Side-chain substitutions in a minibinder against a PTS EIIB type-3 domain

A glycine, set in a helix between a tyrosine and a leucine, marks the site considered here on a PTS EIIB type-3 domain-containing protein from the Terrabacteria group. Around it lie two methionines, an isoleucine and several polar residues.

Target sequence: MRRISAVIFCASAMSSSMIVDALRETAPKNGIEMDICCYASLRYRTCDFGCVDIVLLAPQVKGQLDDIKKYAAEKGYPGLPFMVIPMREYGLAKADAILQAMLKLLPEADQ

Starting design, a 72-residue helical minibinder: SPFRVTREDLIAGIEASAEQVRVIKRTRSASEAIFVVNFLKDLVMLSKGDPELHREAKRLAREAQREIKKIQ

Computed backbone of the complex, before any changes:
């Protein structure tokens, strides 16, 4: 089973918990063991980017994308994939669509 | 401000919220209702510079909060 580690940056450490739960539920159906958690976007400088394969941003914090990417690159991770979750898919908790978008950005071949 | 979204984003969020309010009226799911209320609070804050969308986000937030009270 493929393992994917991710973080969702959001307005608070808990605001994306429904998205996290939905991704954990749908990932095994696609042969994926998902290790994912929420992280407060204002605290991004405390995040260990070496522990994740991809970074997600909730749409509410997409204005921080460039700052967080720049910081991750400074810490040694310039090739780390970043994805902003579109507002509609976030608001409707479209976990399957979000997962498929994540897979397009990851280096391994898709099935 | 780190919280910069487009007007198109706000419209998409408001439309998604309206759809979710209709869903929670049918499902009566507390967890879905809580998510939609919190999402709408974010949209209310993000829409302060757009009076039309701000008014609509507040209307939906009040509607979603009424639905939570019916569940509890």

All structures and outcomes described here are computed, and none has been measured. In the starting model, the binder's first helix runs past target K62, M87, R88, L92 and the glycine, G91. Its second helix covers target M18, I19, Q60, M87, Y90 and G91. Each design is made from the best one so far, called the reference, and compared with it. Substitutions are always in the binder, and they are carried forward only when a design becomes the reference.

The first design substitutes F to V at position 35, where the phenylalanine on the second helix lies against target M18, I19, Y90 and G91. The change is computed to be unfavorable. Valine touches target M18 and L92, and the binder shifts: its N-terminal loop gains contacts while its A16 and E19 leave target L92. The short branched side chain probably cannot span the patch that the ring covers.

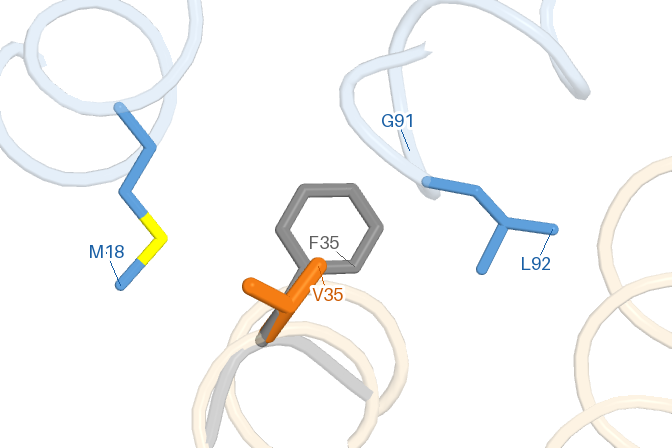
F to V at position 35 beside target M18, G91 and L92, with the old binder laid onto the new pose (old side chain gray, new one orange, target residues blue). Throughout, dashed lines are the polar contacts of just the one model drawn; a bond that most other predictions lack is treated as absent in the text.

The next design combines A to I at position 16 with E to A at position 19. In the reference, the alanine sits against target G91 and L92, while the glutamate touches L92 and forms a salt bridge with target R88. This variant is expected to be a much weaker binder. The model cannot place it reliably on the target. Crowding by isoleucine and loss of the salt bridge are both possible causes.

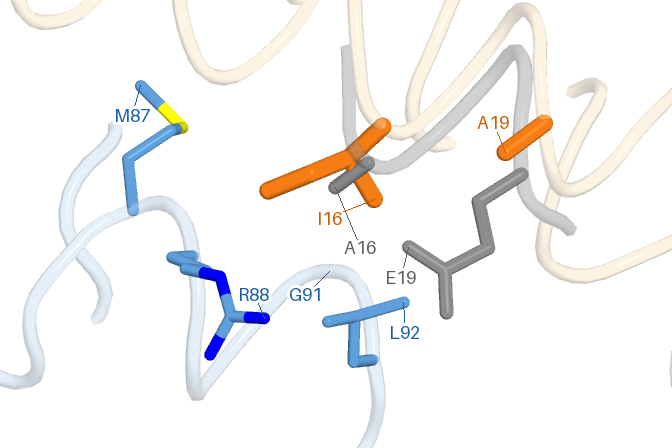
A to I at position 16 and E to A at position 19, with target M87, R88, G91 and L92.

A to F at position 16 is paired with Q to I at position 20. Both original residues touch target L92, and the alanine also meets G91. The pair is predicted to be severely damaging. The binder adopts a different pose, with the phenylalanine against target S15, M18, Y90 and G91 and the isoleucine against S15. The original arrangement may lack room for the ring, although the glutamine's removal could also contribute.

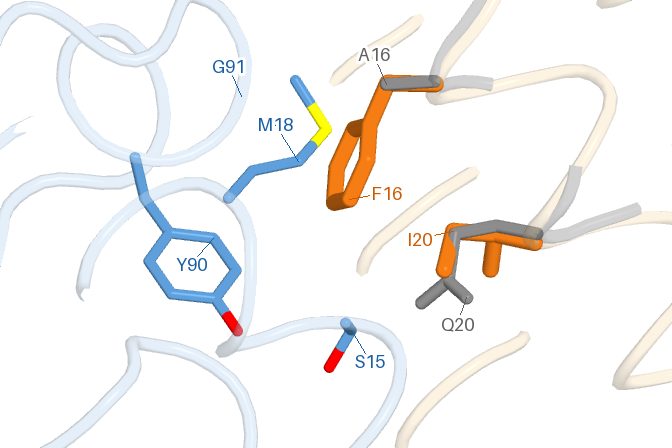
A to F at position 16 and Q to I at position 20 near target S15, M18, Y90 and G91, with the old binder laid onto the new pose.

Two acidic residues become aromatic in D to W at position 9 and E to Y at position 19. The aspartate pairs with target K62 and touches M87; the glutamate pairs with target R88 and touches L92. The combination is computed to be highly unfavorable. No dependable pose emerges, plausibly because two salt bridges are removed while two bulky rings must be accommodated.

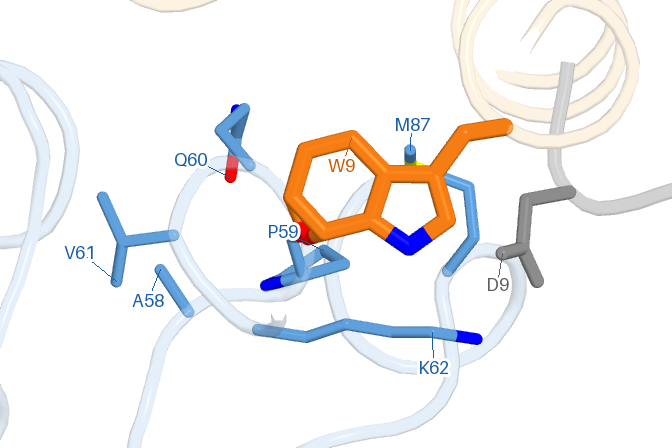
D to W at position 9, with target P59, Q60, K62 and M87 among the residues drawn.

A to N at position 16 alters only the alanine that faces target G91 and L92. A far weaker binder is expected. The complex has no well-defined arrangement. Because glycine lacks a side chain, a partner helix can approach it closely, and the remaining space may suit a methyl group but not a larger, polar amide.

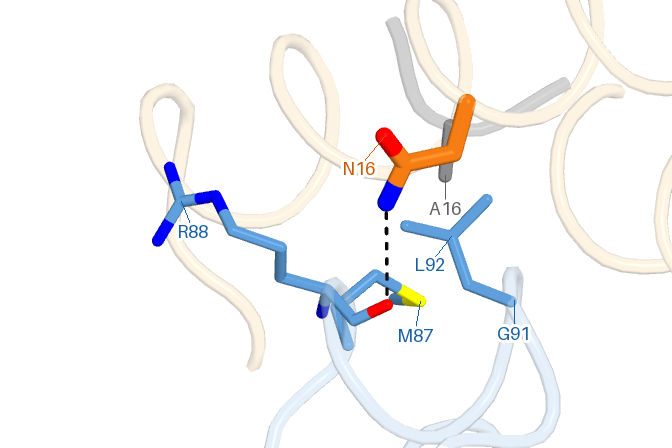
A to N at position 16 beside target M87, R88, G91 and L92.

F to S at position 35 exchanges the ring that covers target M18, I19, Y90 and G91 for a small hydroxyl side chain. The substitution is predicted to be damaging. Serine reaches only target M18, and binder F39 loses its contact with target Q60. As with valine, reduced coverage of a nonpolar surface is the likely cost.

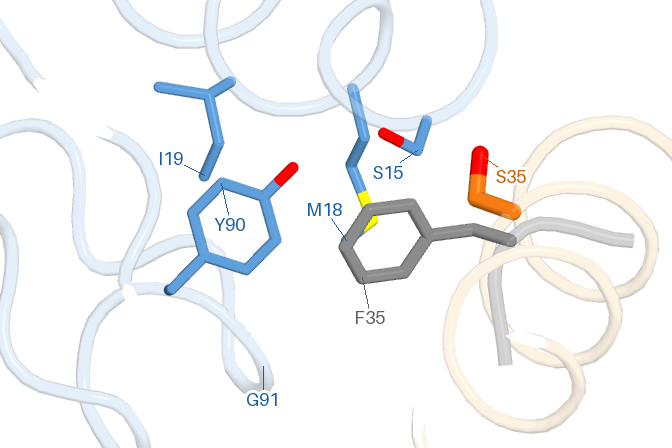
F to S at position 35 with target S15, M18, I19, Y90 and G91.

D to K at position 42 reverses the charge of a second-helix residue that rests against target Q60 and hydrogen bonds to it. This is computed to be strongly unfavorable. The binder's placement becomes uncertain. A carboxylate can accept a hydrogen bond from the glutamine amide, whereas the longer lysine side chain can only donate, which may explain the difference.

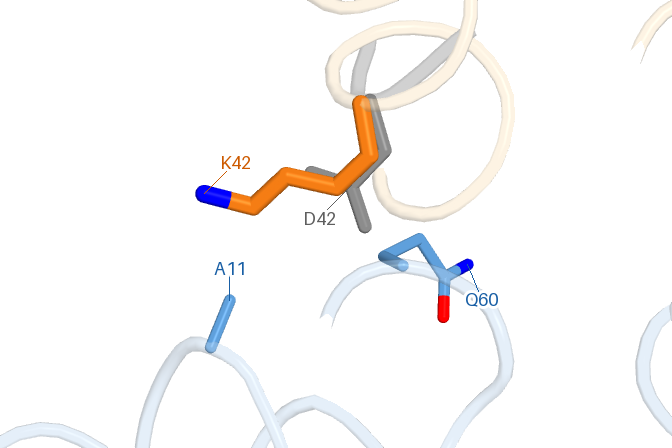
D to K at position 42 near target A11 and Q60.

Another design joins R to K at position 4 with F to H at position 39. The arginine, in the N-terminal loop, only grazes target K62 and G63, whereas the phenylalanine nestles among target Q60, M87, Y90 and G91. Together the substitutions are predicted to be very damaging. Lysine still brushes target K62. Histidine hydrogen bonds to target Q60 and touches Y90 but gives up M87 and G91. That lost packing seems the likelier cause, although neither substitution is tested alone.

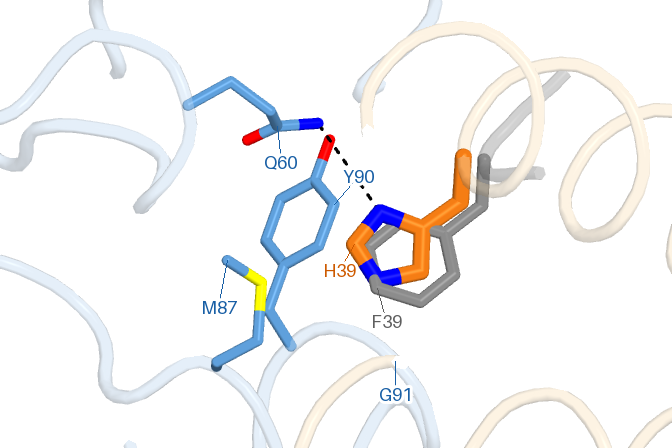
F to H at position 39 among target Q60, M87, Y90 and G91.

F to R at position 35 comes with H to F at position 54. The original phenylalanine contacts target M18, I19, Y90 and G91, while the histidine, on the third helix, has no consistent partner on the target. The design is expected to be a weaker binder. Arginine keeps target M18 and hydrogen bonds to the backbone of G91, and binder F54 makes no stable contact with the target. The new hydrogen bond may not repay the packing lost at target I19 and Y90.

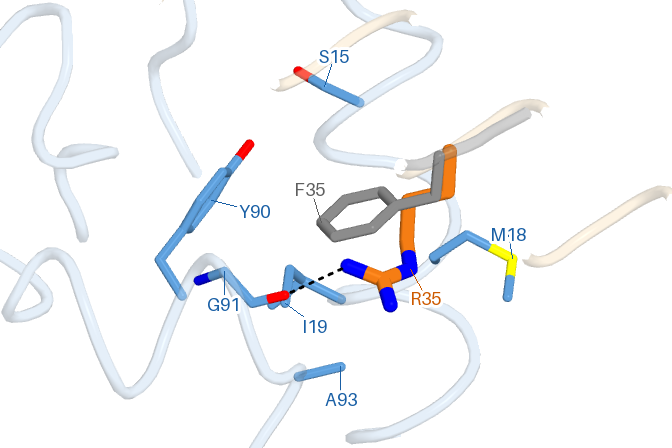
F to R at position 35 with target S15, M18, I19, Y90, G91 and A93.

E to D at position 19 and L to S at position 43 shorten two side chains. The glutamate bridges to target R88 and touches L92, and the leucine leans on target M87. The result is computed to be markedly unfavorable. With no trustworthy pose, the new contacts are unknown. Less nonpolar cover for target M87 is a plausible cause, but the shorter acid cannot be excluded.

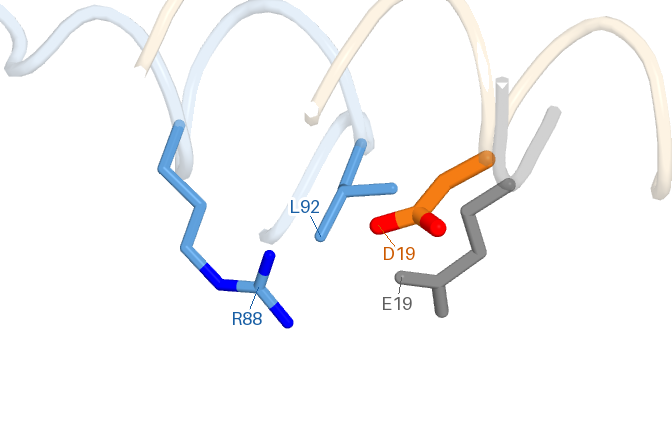
E to D at position 19 near target R88 and L92, with the variant laid onto the earlier design's pose.

F to Y at position 39 adds a hydroxyl to the ring that sits among target Q60, M87, Y90 and G91. This substitution is predicted to be highly damaging. Tyrosine retains target M87, Y90 and G91 and hydrogen bonds to the M87 backbone, but no longer touches Q60; binder A16 gains a contact with target R88. These modest changes do not readily explain so large an effect, though burying the hydroxyl may be costly.

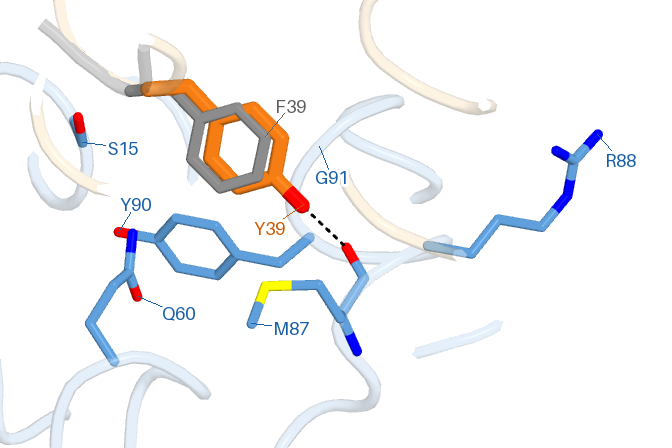
F to Y at position 39 with target S15, Q60, M87, R88, Y90 and G91.

F to Y at position 35 is combined with L to A at position 43, affecting the ring over target M18, I19, Y90 and G91 and the leucine beside target M87. A much weaker binder is expected. The prediction does not settle on a pose. The hydroxyl may be poorly accommodated, or alanine may leave target M87 too exposed, and this design cannot distinguish the two.

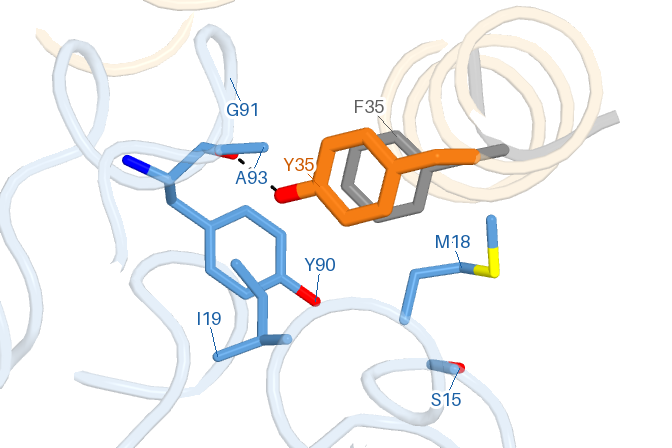
F to Y at position 35 beside target S15, M18, I19, Y90, G91 and A93.

R to G at position 4 removes the loop side chain that lightly contacts target K62 and G63. The change is predicted to be advantageous, and this design becomes the reference. Glycine makes equally marginal contact with the same two residues, so the contacts do not explain the gain. Greater backbone freedom, or removal of a positive charge near target K62, might be responsible.

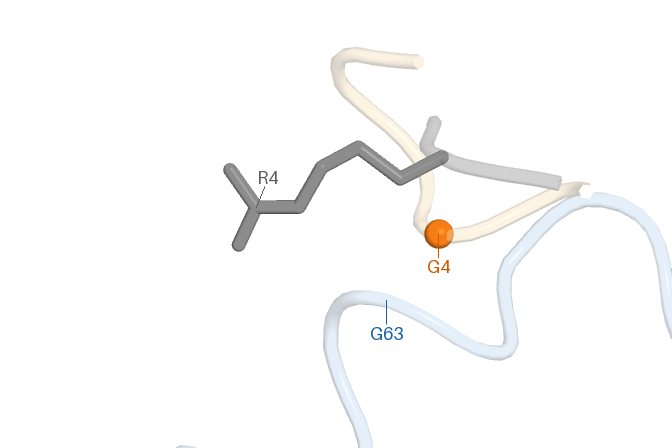
R to G at position 4 next to target G63.

With binder G4 retained, F to L at position 3 is combined with F to E at position 35. Binder F3 forms a main-chain hydrogen bond with the backbone of target G63, and binder F35 covers target M18, I19, Y90 and G91. The pair is computed to be strongly unfavorable. Leucine preserves the backbone bond, while glutamate touches target M18 and hydrogen bonds to S17. Binder E32 also loses target M18, and binder F39 loses target Q60. Placing a charge on a largely nonpolar patch is the more probable cause.

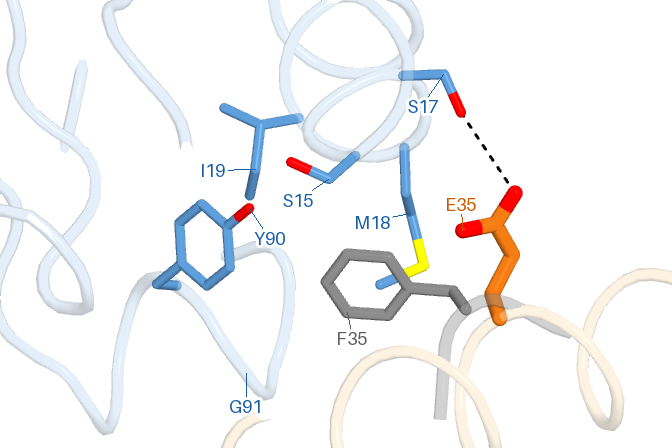
F to E at position 35 with target S15, S17, M18, I19, Y90 and G91.

R to E at position 22 accompanies E to L at position 32. The arginine, on the first helix, has no persistent target contact, and the glutamate, on the second, lies against target M18. This design is expected to be a stronger binder and becomes the reference. Binder E22 likewise lacks a steady partner, leucine takes over the contact with target M18, and binder Q20 gains a hydrogen bond to the backbone of target G91. Leucine is probably a better neighbor for methionine than a carboxylate is, but the gain cannot be assigned to either substitution alone.

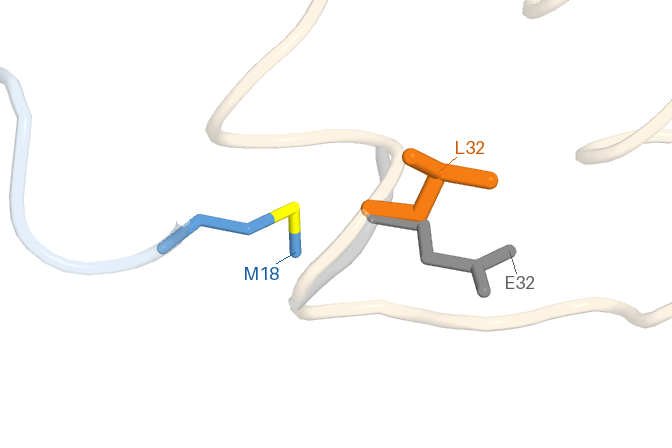
E to L at position 32 against target M18.

On this reference, E to K at position 19 reverses the charge of the residue that pairs with target R88 and touches L92. The substitution is predicted to be tolerated, with essentially no change, and the reference is kept. Lysine still touches target L92, while target R88 gains a salt bridge with binder E15 and a contact with binder A12. The neighboring glutamate appears to compensate for the lost one.

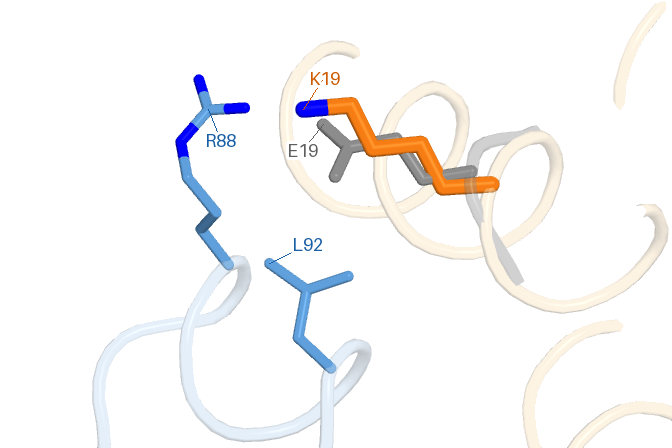
E to K at position 19 beside target R88 and L92.

A to W at position 16 places an indole where the alanine meets target G91 and L92. It is computed to be highly unfavorable. No credible pose is obtained. Like the other substitutions at this position, it suggests that the helix passes too close to the target to admit a larger side chain.

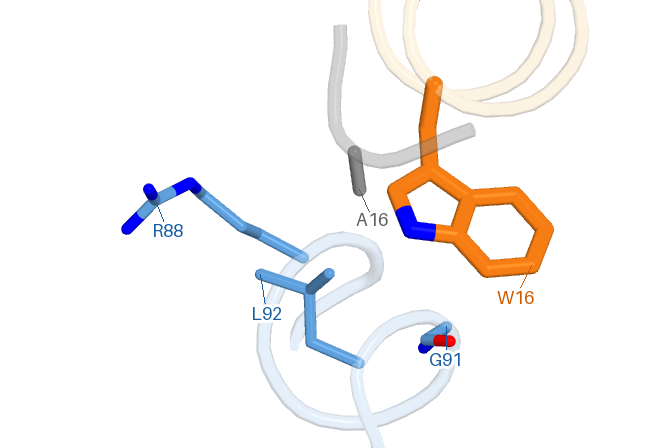
A to W at position 16 with target R88, G91 and L92.

The best design of the series carries R to G at position 4, R to E at position 22 and E to L at position 32. It is expected to be a much stronger binder than the starting design. Its interface is modelled with confidence and includes a hydrogen bond from the backbone of binder G4 to target K62.

Final sequence: SPFGVTREDLIAGIEASAEQVEVIKRTRSASLAIFVVNFLKDLVMLSKGDPELHREAKRLAREAQREIKKIQ

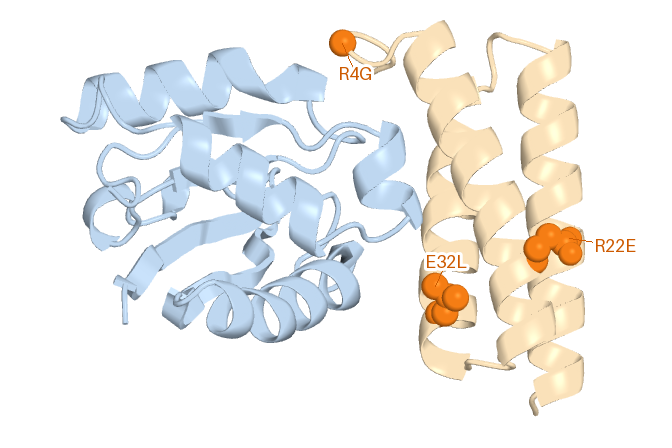
The whole final complex, with the target pale blue, the binder pale orange and the side chains that differ from the start as orange spheres.

For this target, the predictions favor a nonpolar center built on two binder phenylalanines: F35 over target M18, I19 and Y90, and F39 among target Q60, M87, Y90 and G91. They also favor a very small residue, alanine, at binder position 16, opposite target G91 and L92. Leucines at binder positions 32 and 43 appear to suit target M18 and M87, respectively, although both positions are varied only alongside others.

Around that center, the favored design has binder D42 hydrogen bonded to target Q60, binder Q20 to the backbone of target G91, and binder D9 paired with target K62. Of these three, only D42 is tested in isolation. Target R88 can apparently take its acidic partner from binder position 15 or 19, and glycine is preferred to arginine at binder position 4. The predictions argue against enlarging binder position 16, placing lysine at 42, or replacing either central phenylalanine with a smaller or more polar residue, even one that adds a hydrogen bond.